Mutating a nanobody against an Anaeromyxobacter STAS domain protein

The target is a STAS domain-containing protein from Anaeromyxobacter: MQIDAIRDALDVRVGRTFGASDVRRLQETIEALGPFARLSIDFGAVRQCDDAALARFASLLAWVPGALISVRGLTLHQWRLLTYLGVHPGDEDGAASTANASAS

The starting nanobody, numbered sequentially rather than by an antibody scheme: EVQLVESGGGLVQPGGSLRLSCAASGYTGSFSFNGWYRQAPGKGREFVAAINRNGRTNYADSVKGRFTISRDNSKNTVYLQMNSLRAEDTAVYYCAANSLSGDLPKYWGQGTQVTVSS

Modelled complex:
């Protein structure tokens, strides 16, 4: 997993696998270097994705303040899992994360 | 139980200033992020500013250079200094807090009204 943090943006290219260690590294990066105005996460290279890690990733996204979030390269299964967990990854996903921040 | 209470809203003329405060109670640890959001009538809630526990900040483009977020950890209080206010800044302002590393969900205040008269 490649993470590029530049000013107010975080660009993430997920490698061949996505697991618990990847989510932990993302969380630590966001806590240390955030808040970010933009988070871009690309799953296009992923061959194996742990569903539990994807669920934890959804929880992480729901707690990130104010970011425009773009998640790309999800399979239909992965898209459905994020949607079930209350994260709505559209073609850019920023608006969905903003809507989640307004939950009461 | 955690409560966030905003204060400092009011009516102000364009070009004026206000300072919002957000006092946290029921939680003595440190949040990963504190933030301010606002909602104008008939619109969705929008991001204004955020600060992490190390003092790093981010602002919406519409408020950069005019608004400053700060935190006083000894008072468990977050501030939003709003300068050069404009009519489009009229909204209910909400503070928020979360912890990415704990079990804490995102918390919201009840909101404080800011009105900038035209």
């Amino acid at each position: 997993m490649q993470i590029d943090a530049i000013r107010d943006a975080l660009d993430v290219r997920v490698g061949r696998t996505f697991g618990a260690s990847d989510v932990r590294r993302l969380q630590e990066t966001i806590e240390a270097l955030g808040p970010f105005a933009r988070l871009s996460i690309d799953f296009g290279a992923v061959r194996q994705c742990d569903d539990a890690a994807l669920a934890r990733f959804a929880s992480l996204l729901a707690w990130v303040p104010g970011a425009l979030i773009s998640v790309r390269g999800l399979t239909l299964h992965q898209w459905r899992l994020l949607t079930y967990l209350g994260v709505h990854p559209g073609d850019e996903d920023g608006a969905a994360s903003t809507a989640n921040a307004s939950a009461s | 139980e955690v409560q966030l209470v905003e204060s400092g809203g009011g009516l102000v003329q364009p070009g004026g200033s206000l300072r919002l405060s957000c006092a946290a109670s029921g939680y003595t640890g440190s949040f990963s992020f504190n933030g301010w959001y606002r909602q104008a009538p008939g619109k969705g809630r929008e991001f204004v500013a955020a600060i992490n526990r190390n003092g790093r900040t981010n602002y919406a483009d519409s408020v950069k250079g005019r608004f400053t977020i700060s935190r006083d950890n000894s008072k468990n209080t977050v501030y939003l200094q709003m300068n050069s206010l404009r009519a489009e800044d009229t909204a209910v302002y909400y503070c928020a807090a979360n912890s990415l590393s704990g079990d804490l969900p995102k918390y919201w205040g009840q909101g404080t009204q800011v009105t900038v008269s035209s």

All structures here are computer models, and the effects on binding are predicted from them, not measured.

Q: The first step is L100->W, in the binder's CDR3. What does the larger side chain do?

A: It is predicted to be beneficial. The leucine lies against target Q27, I30, E31, L60 and W63, with a hydrogen bond from its backbone to Q27. Tryptophan keeps only the packing with Q27 and E31. Elsewhere, however, binder F33 reaches target E31, binder L104 meets target L60, and binder N58 hydrogen-bonds to the backbone of target F36. The gain may therefore come from how the wider interface settles. This design becomes the incumbent, on which subsequent mutations are made.

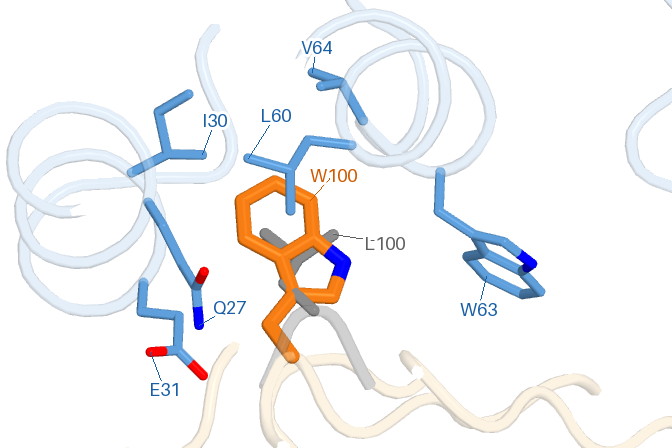
L100->W near target Q27, E31 and W63, with the old side chain gray, the new one orange and target residues blue. Each close-up shows one of several predicted models, with close polar atoms joined by dashes; only those that persist from model to model count as bonds in the text.

Q: What follows from A97->M, at the base of CDR3?

A: This is predicted to be severely damaging. The alanine has no lasting contact with the target, and with methionine the nanobody cannot be placed reliably. Contacts do not explain the result, though the added bulk might disturb the loop's footing.

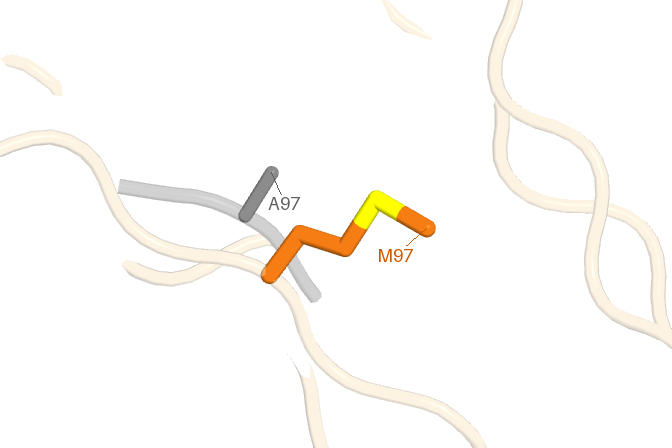
A97->M, with no target residue near enough to be drawn.

Q: How does R56->Y + W100->L + K106->L fare?

A: The combination is predicted to be strongly deleterious. In the incumbent, binder R56 in CDR2 rests on target L33 and G34. In CDR3, W100 covers target Q27 and E31, while K106 grazes target A62 and W63. The variant has no dependable bound arrangement. It undoes the first step and removes two positive charges, and these effects cannot be separated.

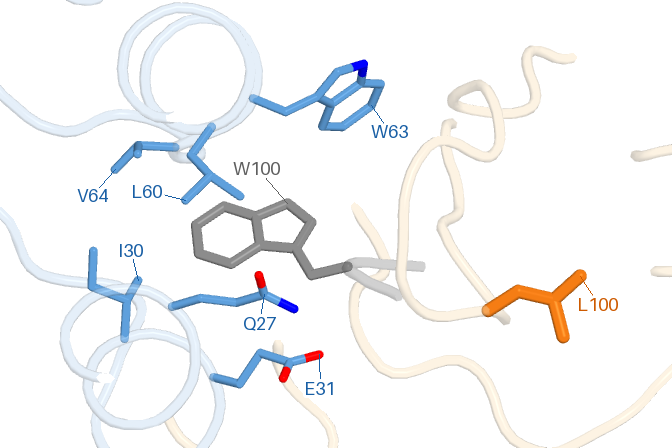
W100->L, laid onto the earlier design's pose, near target Q27, E31 and W63.

Q: What happens when S32->E puts an acid in CDR1?

A: The mutation is predicted to be deleterious. Serine hydrogen-bonds to target E31, whereas glutamate gives up that bond and sets a negative charge beside it. Repulsion plausibly outweighs its new contact with target W63. Binder F33 also loses target E31, and binder N58 loses its bond to target F36.

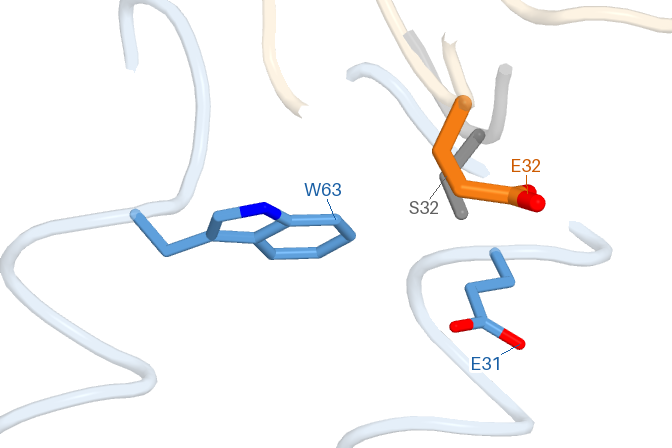
S32->E beside target E31 and W63.

Q: And N98->M, replacing an amide in CDR3 with a nonpolar chain?

A: It is predicted to be advantageous. The asparagine touches target W63, and methionine extends that contact to P65. The backbone of binder P105 also gains a hydrogen bond to target W63. A flexible, hydrophobic side chain probably suits the tryptophan and proline rings better than a short amide does. M98 joins W100 in the incumbent.

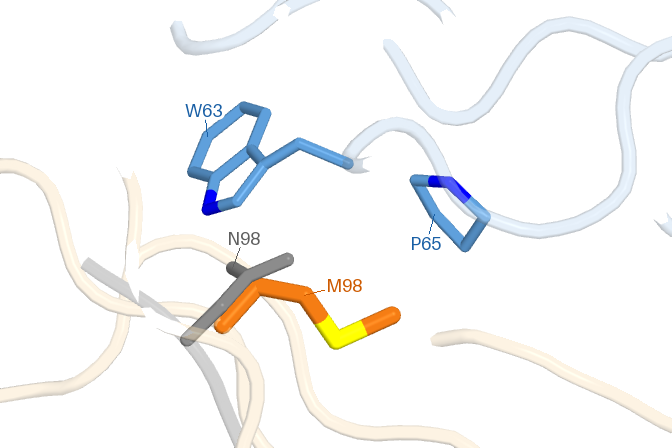
N98->M beside target W63 and P65.

Q: What comes of A50->M + R56->Y + M98->S?

A: Together they are predicted to be highly damaging, and no trustworthy complex emerges. Beforehand, binder A50 in CDR2 sits against target P35 and P65, binder R56 hydrogen-bonds to the backbone of target L33, and binder M98 spans target W63 and P65. Crowding at position 50 and lost nonpolar surface at 98 are both plausible, but the step isolates neither.

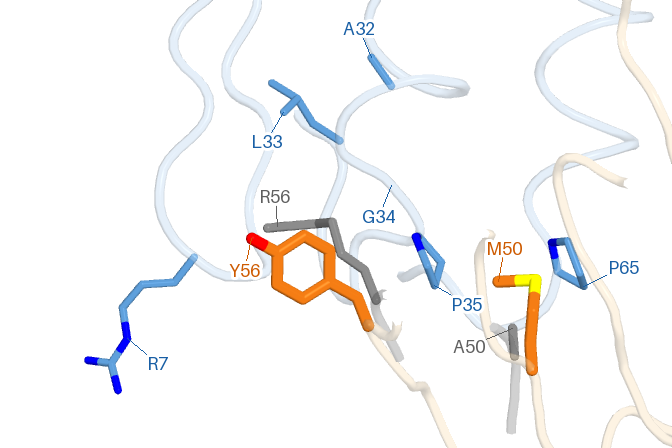
R56->Y and A50->M near target L33, G34, P35 and P65.

Q: How does N58->M + S101->D + K106->V compare with the incumbent?

A: It is predicted to be strongly deleterious. In CDR2, methionine keeps the asparagine's contacts with target P35 and A37 and adds F36 and G66. In CDR3, D101 loses the serine's faint contact with target R56, despite their opposite charges, and V106 lacks the lysine's hydrogen bond to the backbone of target A62. Binder S99 loses its backbone bond to target W63, and binder L104 leaves target Q27 and R56. Contacts gained elsewhere apparently cannot offset these CDR3 losses.

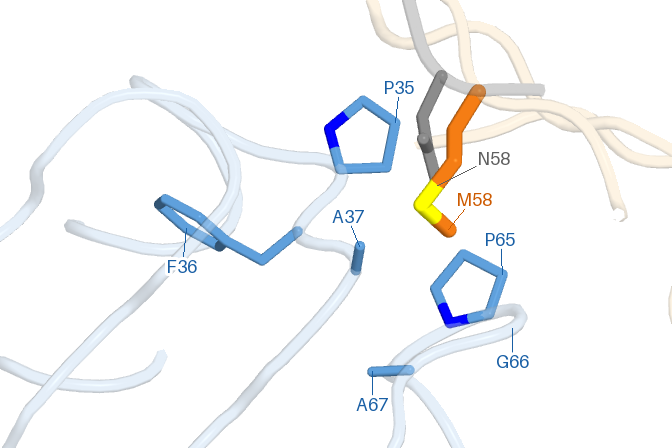
N58->M near target P35, F36, A37 and G66.

Q: What does F33->S do in CDR1?

A: The swap is predicted to be severely damaging. The phenylalanine ring lies among target I30, E31, G34, P35, W63 and P65, linking the two stretches of chain that form the site. With serine, the model finds no convincing placement. A small polar group presumably cannot fill this largely nonpolar space.

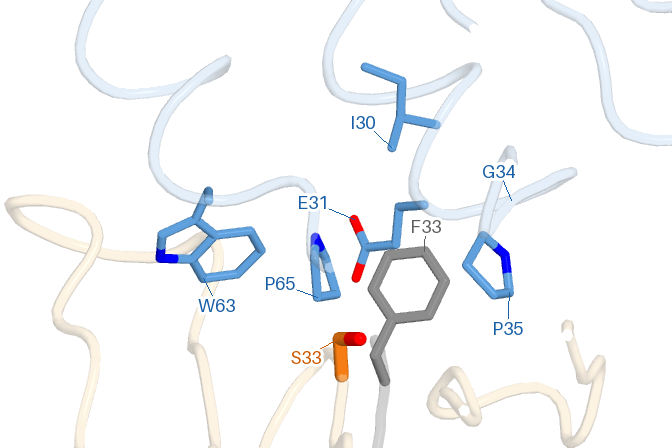
F33->S among target I30, P35, W63 and P65.

Q: What about shortening a CDR2 side chain with N52->S?

A: This step is predicted to be deleterious. Asparagine hydrogen-bonds to the backbone of target G34, while serine only brushes G34 and P35, probably because it is too short to make that bond. Binder R56 gains a bond to the backbone of target A32, but the incumbent keeps N52.

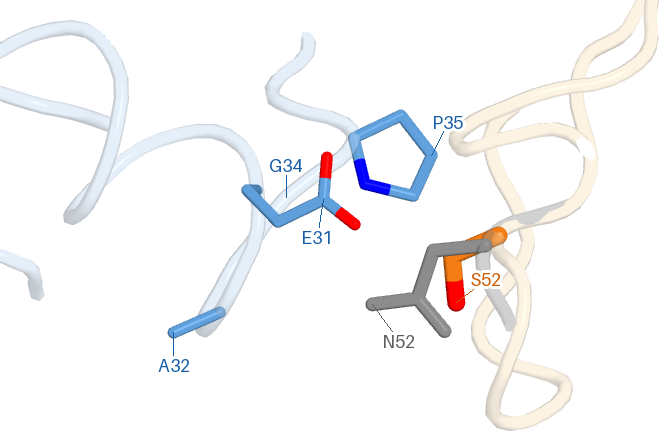
N52->S beside target G34 and P35.

Q: Where does A50->V + R56->H + S101->Y lead?

A: The set is predicted to be highly damaging. Valine still meets target P35 and P65, but histidine loses the arginine's bond to the backbone of target L33, and tyrosine finds no stable partner. The hydrogen bonds from binder P105 to target W63 and from binder K106 to target A62 also disappear. Those lost bonds may account for the decline, though no single mutation can be blamed.

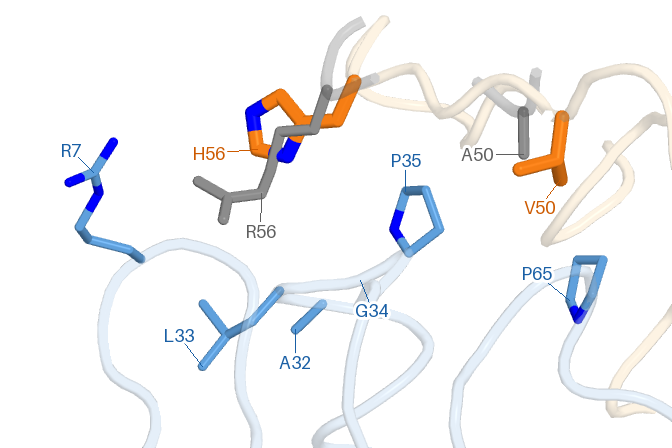
R56->H and A50->V near target L33, G34, P35 and P65.

Q: How does CDR1 respond to S32->H?

A: Histidine is predicted to be damaging here. Like the serine, it touches target E31 and W63, but it makes no hydrogen bond to E31, and binder W100 loses contact with that residue too. Glutamate gives up the same bond, which suggests that the small hydroxyl matters beyond simply avoiding a negative charge.

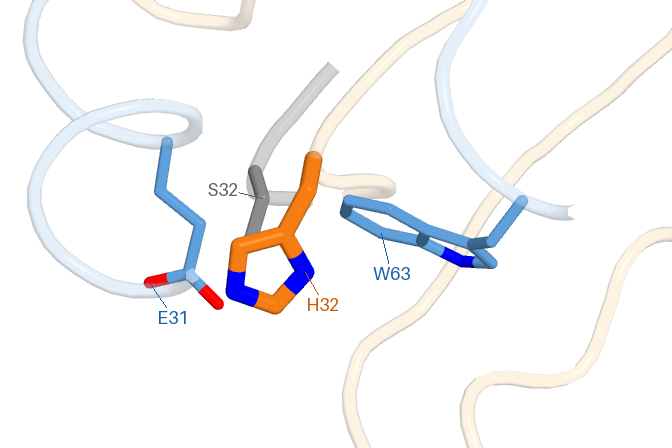
S32->H beside target E31 and W63.

Q: What if three polar residues turn nonpolar, in R56->L + N58->V + S99->M?

A: The change is predicted to be strongly deleterious. L56 still touches target L33, V58 still meets target P35 and A37, and M99 keeps the backbone bond to target W63. Binder K106 even gains contact with W63. Missing are the hydrogen bonds from binder R56 to target L33 and from binder P105 to target W63, which may explain only part of so large a decline.

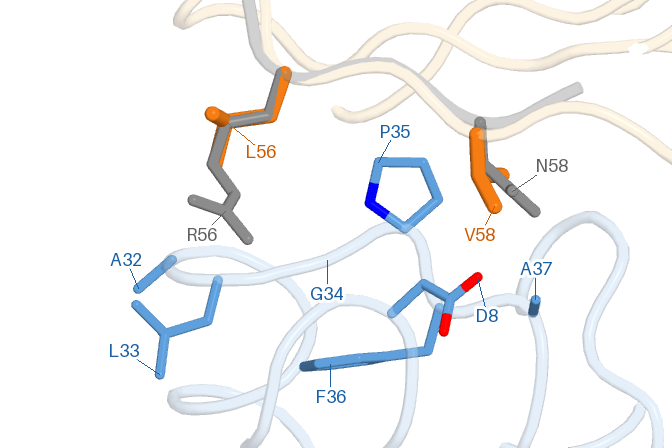
N58->V and R56->L near target L33, P35 and A37.

Q: What is the effect of M98->R + S99->F + K106->L, all in CDR3?

A: It is predicted to be severely damaging, and the nanobody's position becomes uncertain. In the incumbent, M98 lies on target W63 and P65, the S99 backbone bonds to target W63, and K106 bonds to the backbone of target A62. Placing a charge against the nonpolar rings could be costly, although the other two mutations may contribute as much.

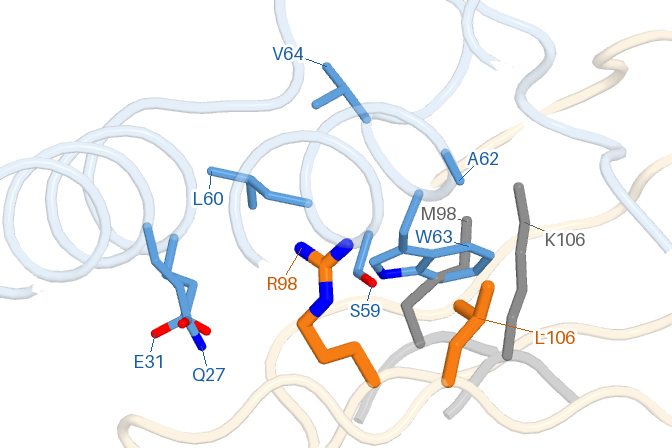
M98->R and K106->L near target A62, W63 and V64.

Q: How does N58->Y fare by itself?

A: Tyrosine is predicted to be strongly deleterious. It contacts target P35 and A37 just as asparagine does, and binder R56 gains a hydrogen bond to the backbone of target R7. The contacts leave this outcome unexplained.

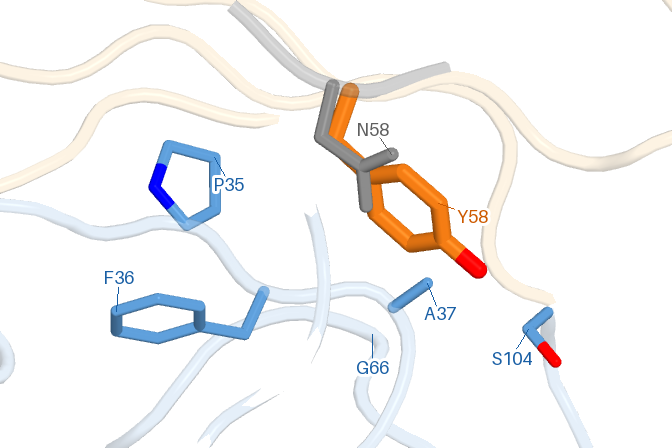
N58->Y near target P35, F36 and A37.

Q: What does a large ring do in CDR2, with A50->W?

A: The mutation is predicted to be highly damaging. Alanine's methyl group already reaches target P35 and P65, and the tryptophan variant yields no credible bound structure. The likely reason is a lack of room against the prolines. That fits the steps containing methionine or valine here, although both carry other mutations.

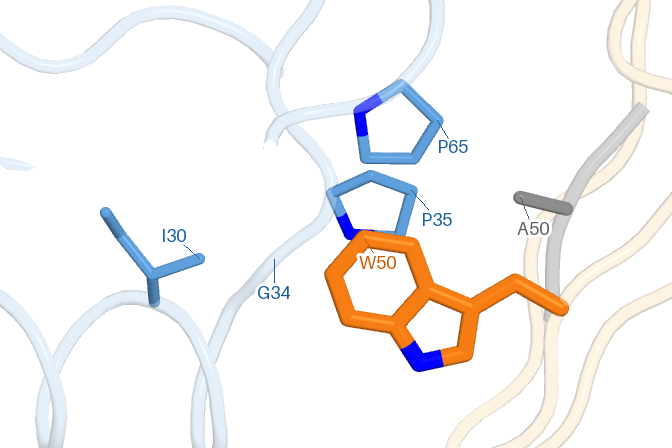
A50->W near target P35 and P65.

Q: And F33->Y, which adds a hydroxyl to the CDR1 ring?

A: The addition is predicted to be strongly deleterious. Tyrosine hydrogen-bonds to the backbone of target I30 and stays against G34, P35, W63 and P65, but its packing with I30 and E31 is gone. Binder K106 loses its bond to target A62 and binder L104 leaves target Q27, although some packing is gained elsewhere. Taken with the serine result, this suggests a site suited to a large, wholly nonpolar ring.

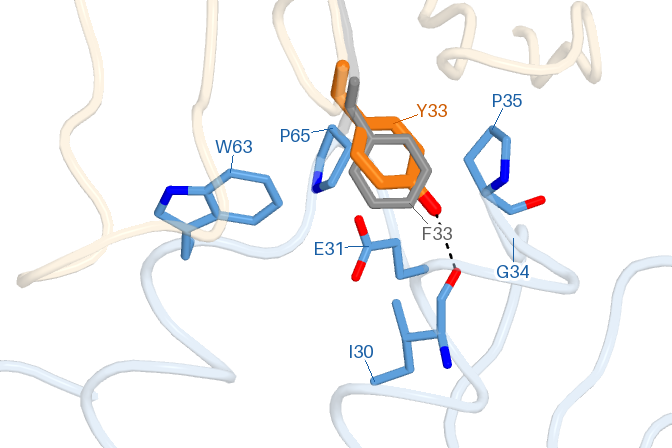
F33->Y among target I30, E31, P35 and W63.

Q: What results from F33->S + I51->V + S99->T?

A: This trio is predicted to be severely damaging, with no reliable fit to the target. In the incumbent, binder I51 in CDR2 only skims target P35, and binder S99 bonds to target W63 through its backbone. Since F33->S does similar harm alone, the missing ring is probably explanation enough.

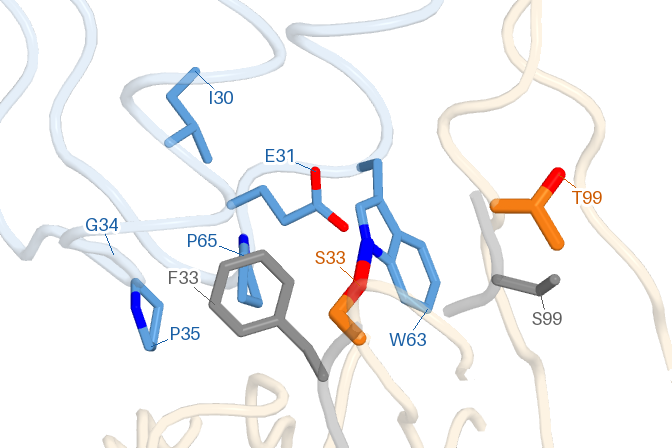
F33->S and S99->T near target I30, P35, W63 and P65.

Q: What happens with N52->S + L104->P + P105->D?

A: The combination is predicted to be beneficial and becomes the incumbent. S52 again loses the hydrogen bond to target G34. In CDR3, L104 touches target Q27, R56, S59, L60 and W63, of which proline keeps only W63, while D105 preserves the backbone bond to W63. Binder W100 trades target E31 for L60 and W63, and binder R56 gains target G34. Because N52->S alone is predicted to be deleterious, the gain probably comes from the CDR3 pair, whose members are not tested separately. Moving the proline may reshape the loop so that W100 lies on more hydrophobic surface.

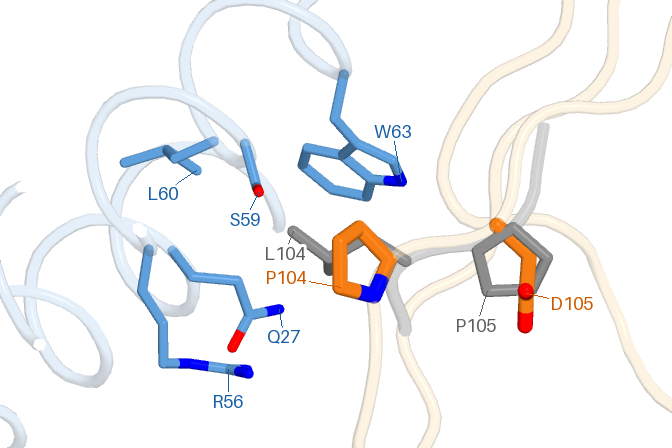
L104->P and P105->D near target Q27, R56, L60 and W63.

The best design overall carries N52->S + N98->M + L100->W + L104->P + P105->D, which together are predicted to be strongly advantageous over the start, with a confidently modelled interface.

Its sequence is: EVQLVESGGGLVQPGGSLRLSCAASGYTGSFSFNGWYRQAPGKGREFVAAISRNGRTNYADSVKGRFTISRDNSKNTVYLQMNSLRAEDTAVYYCAAMSWSGDPDKYWGQGTQVTVSS

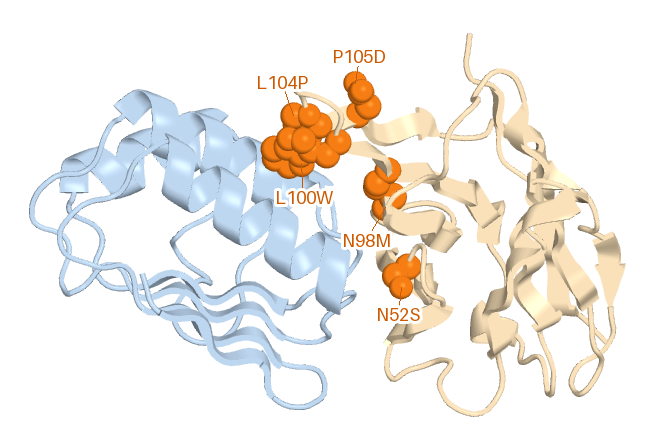
The whole final complex, with the target pale blue, the binder pale orange and side chains that differ from the start as orange spheres.

Q: What does this target want from a binder?

A: The predictions favor nonpolar cover for target P35, W63 and P65. On the binder, that means phenylalanine at 33 in the middle of the site, a small alanine at 50 against the prolines, and methionine at 98 across W63 and P65. Tryptophan is favored at binder position 100, where it ends up on target Q27, L60 and W63, as is the pairing of proline at 104 with aspartate at 105.

Around this core, the predictions favor polar partners. In the final model, target E31 takes a hydrogen bond from binder S32 and a salt bridge from binder R53, while target R56 pairs with binder D103. The backbones of binder S99 and D105 bond to target W63, and binder N58 and K106 bond to the target backbone at F36 and A62. Binder R56 and K106 seem worth keeping, though they are only ever replaced alongside other residues.

The predictions disfavor added bulk at binder positions 50 and 97, serine or tyrosine at 33, tyrosine at 58, and glutamate or histidine at 32. They also caution against judging a mutation by its own contacts: tyrosine at 33 gains a hydrogen bond yet is predicted to be strongly deleterious, while tryptophan at 100 loses one and is predicted to be beneficial.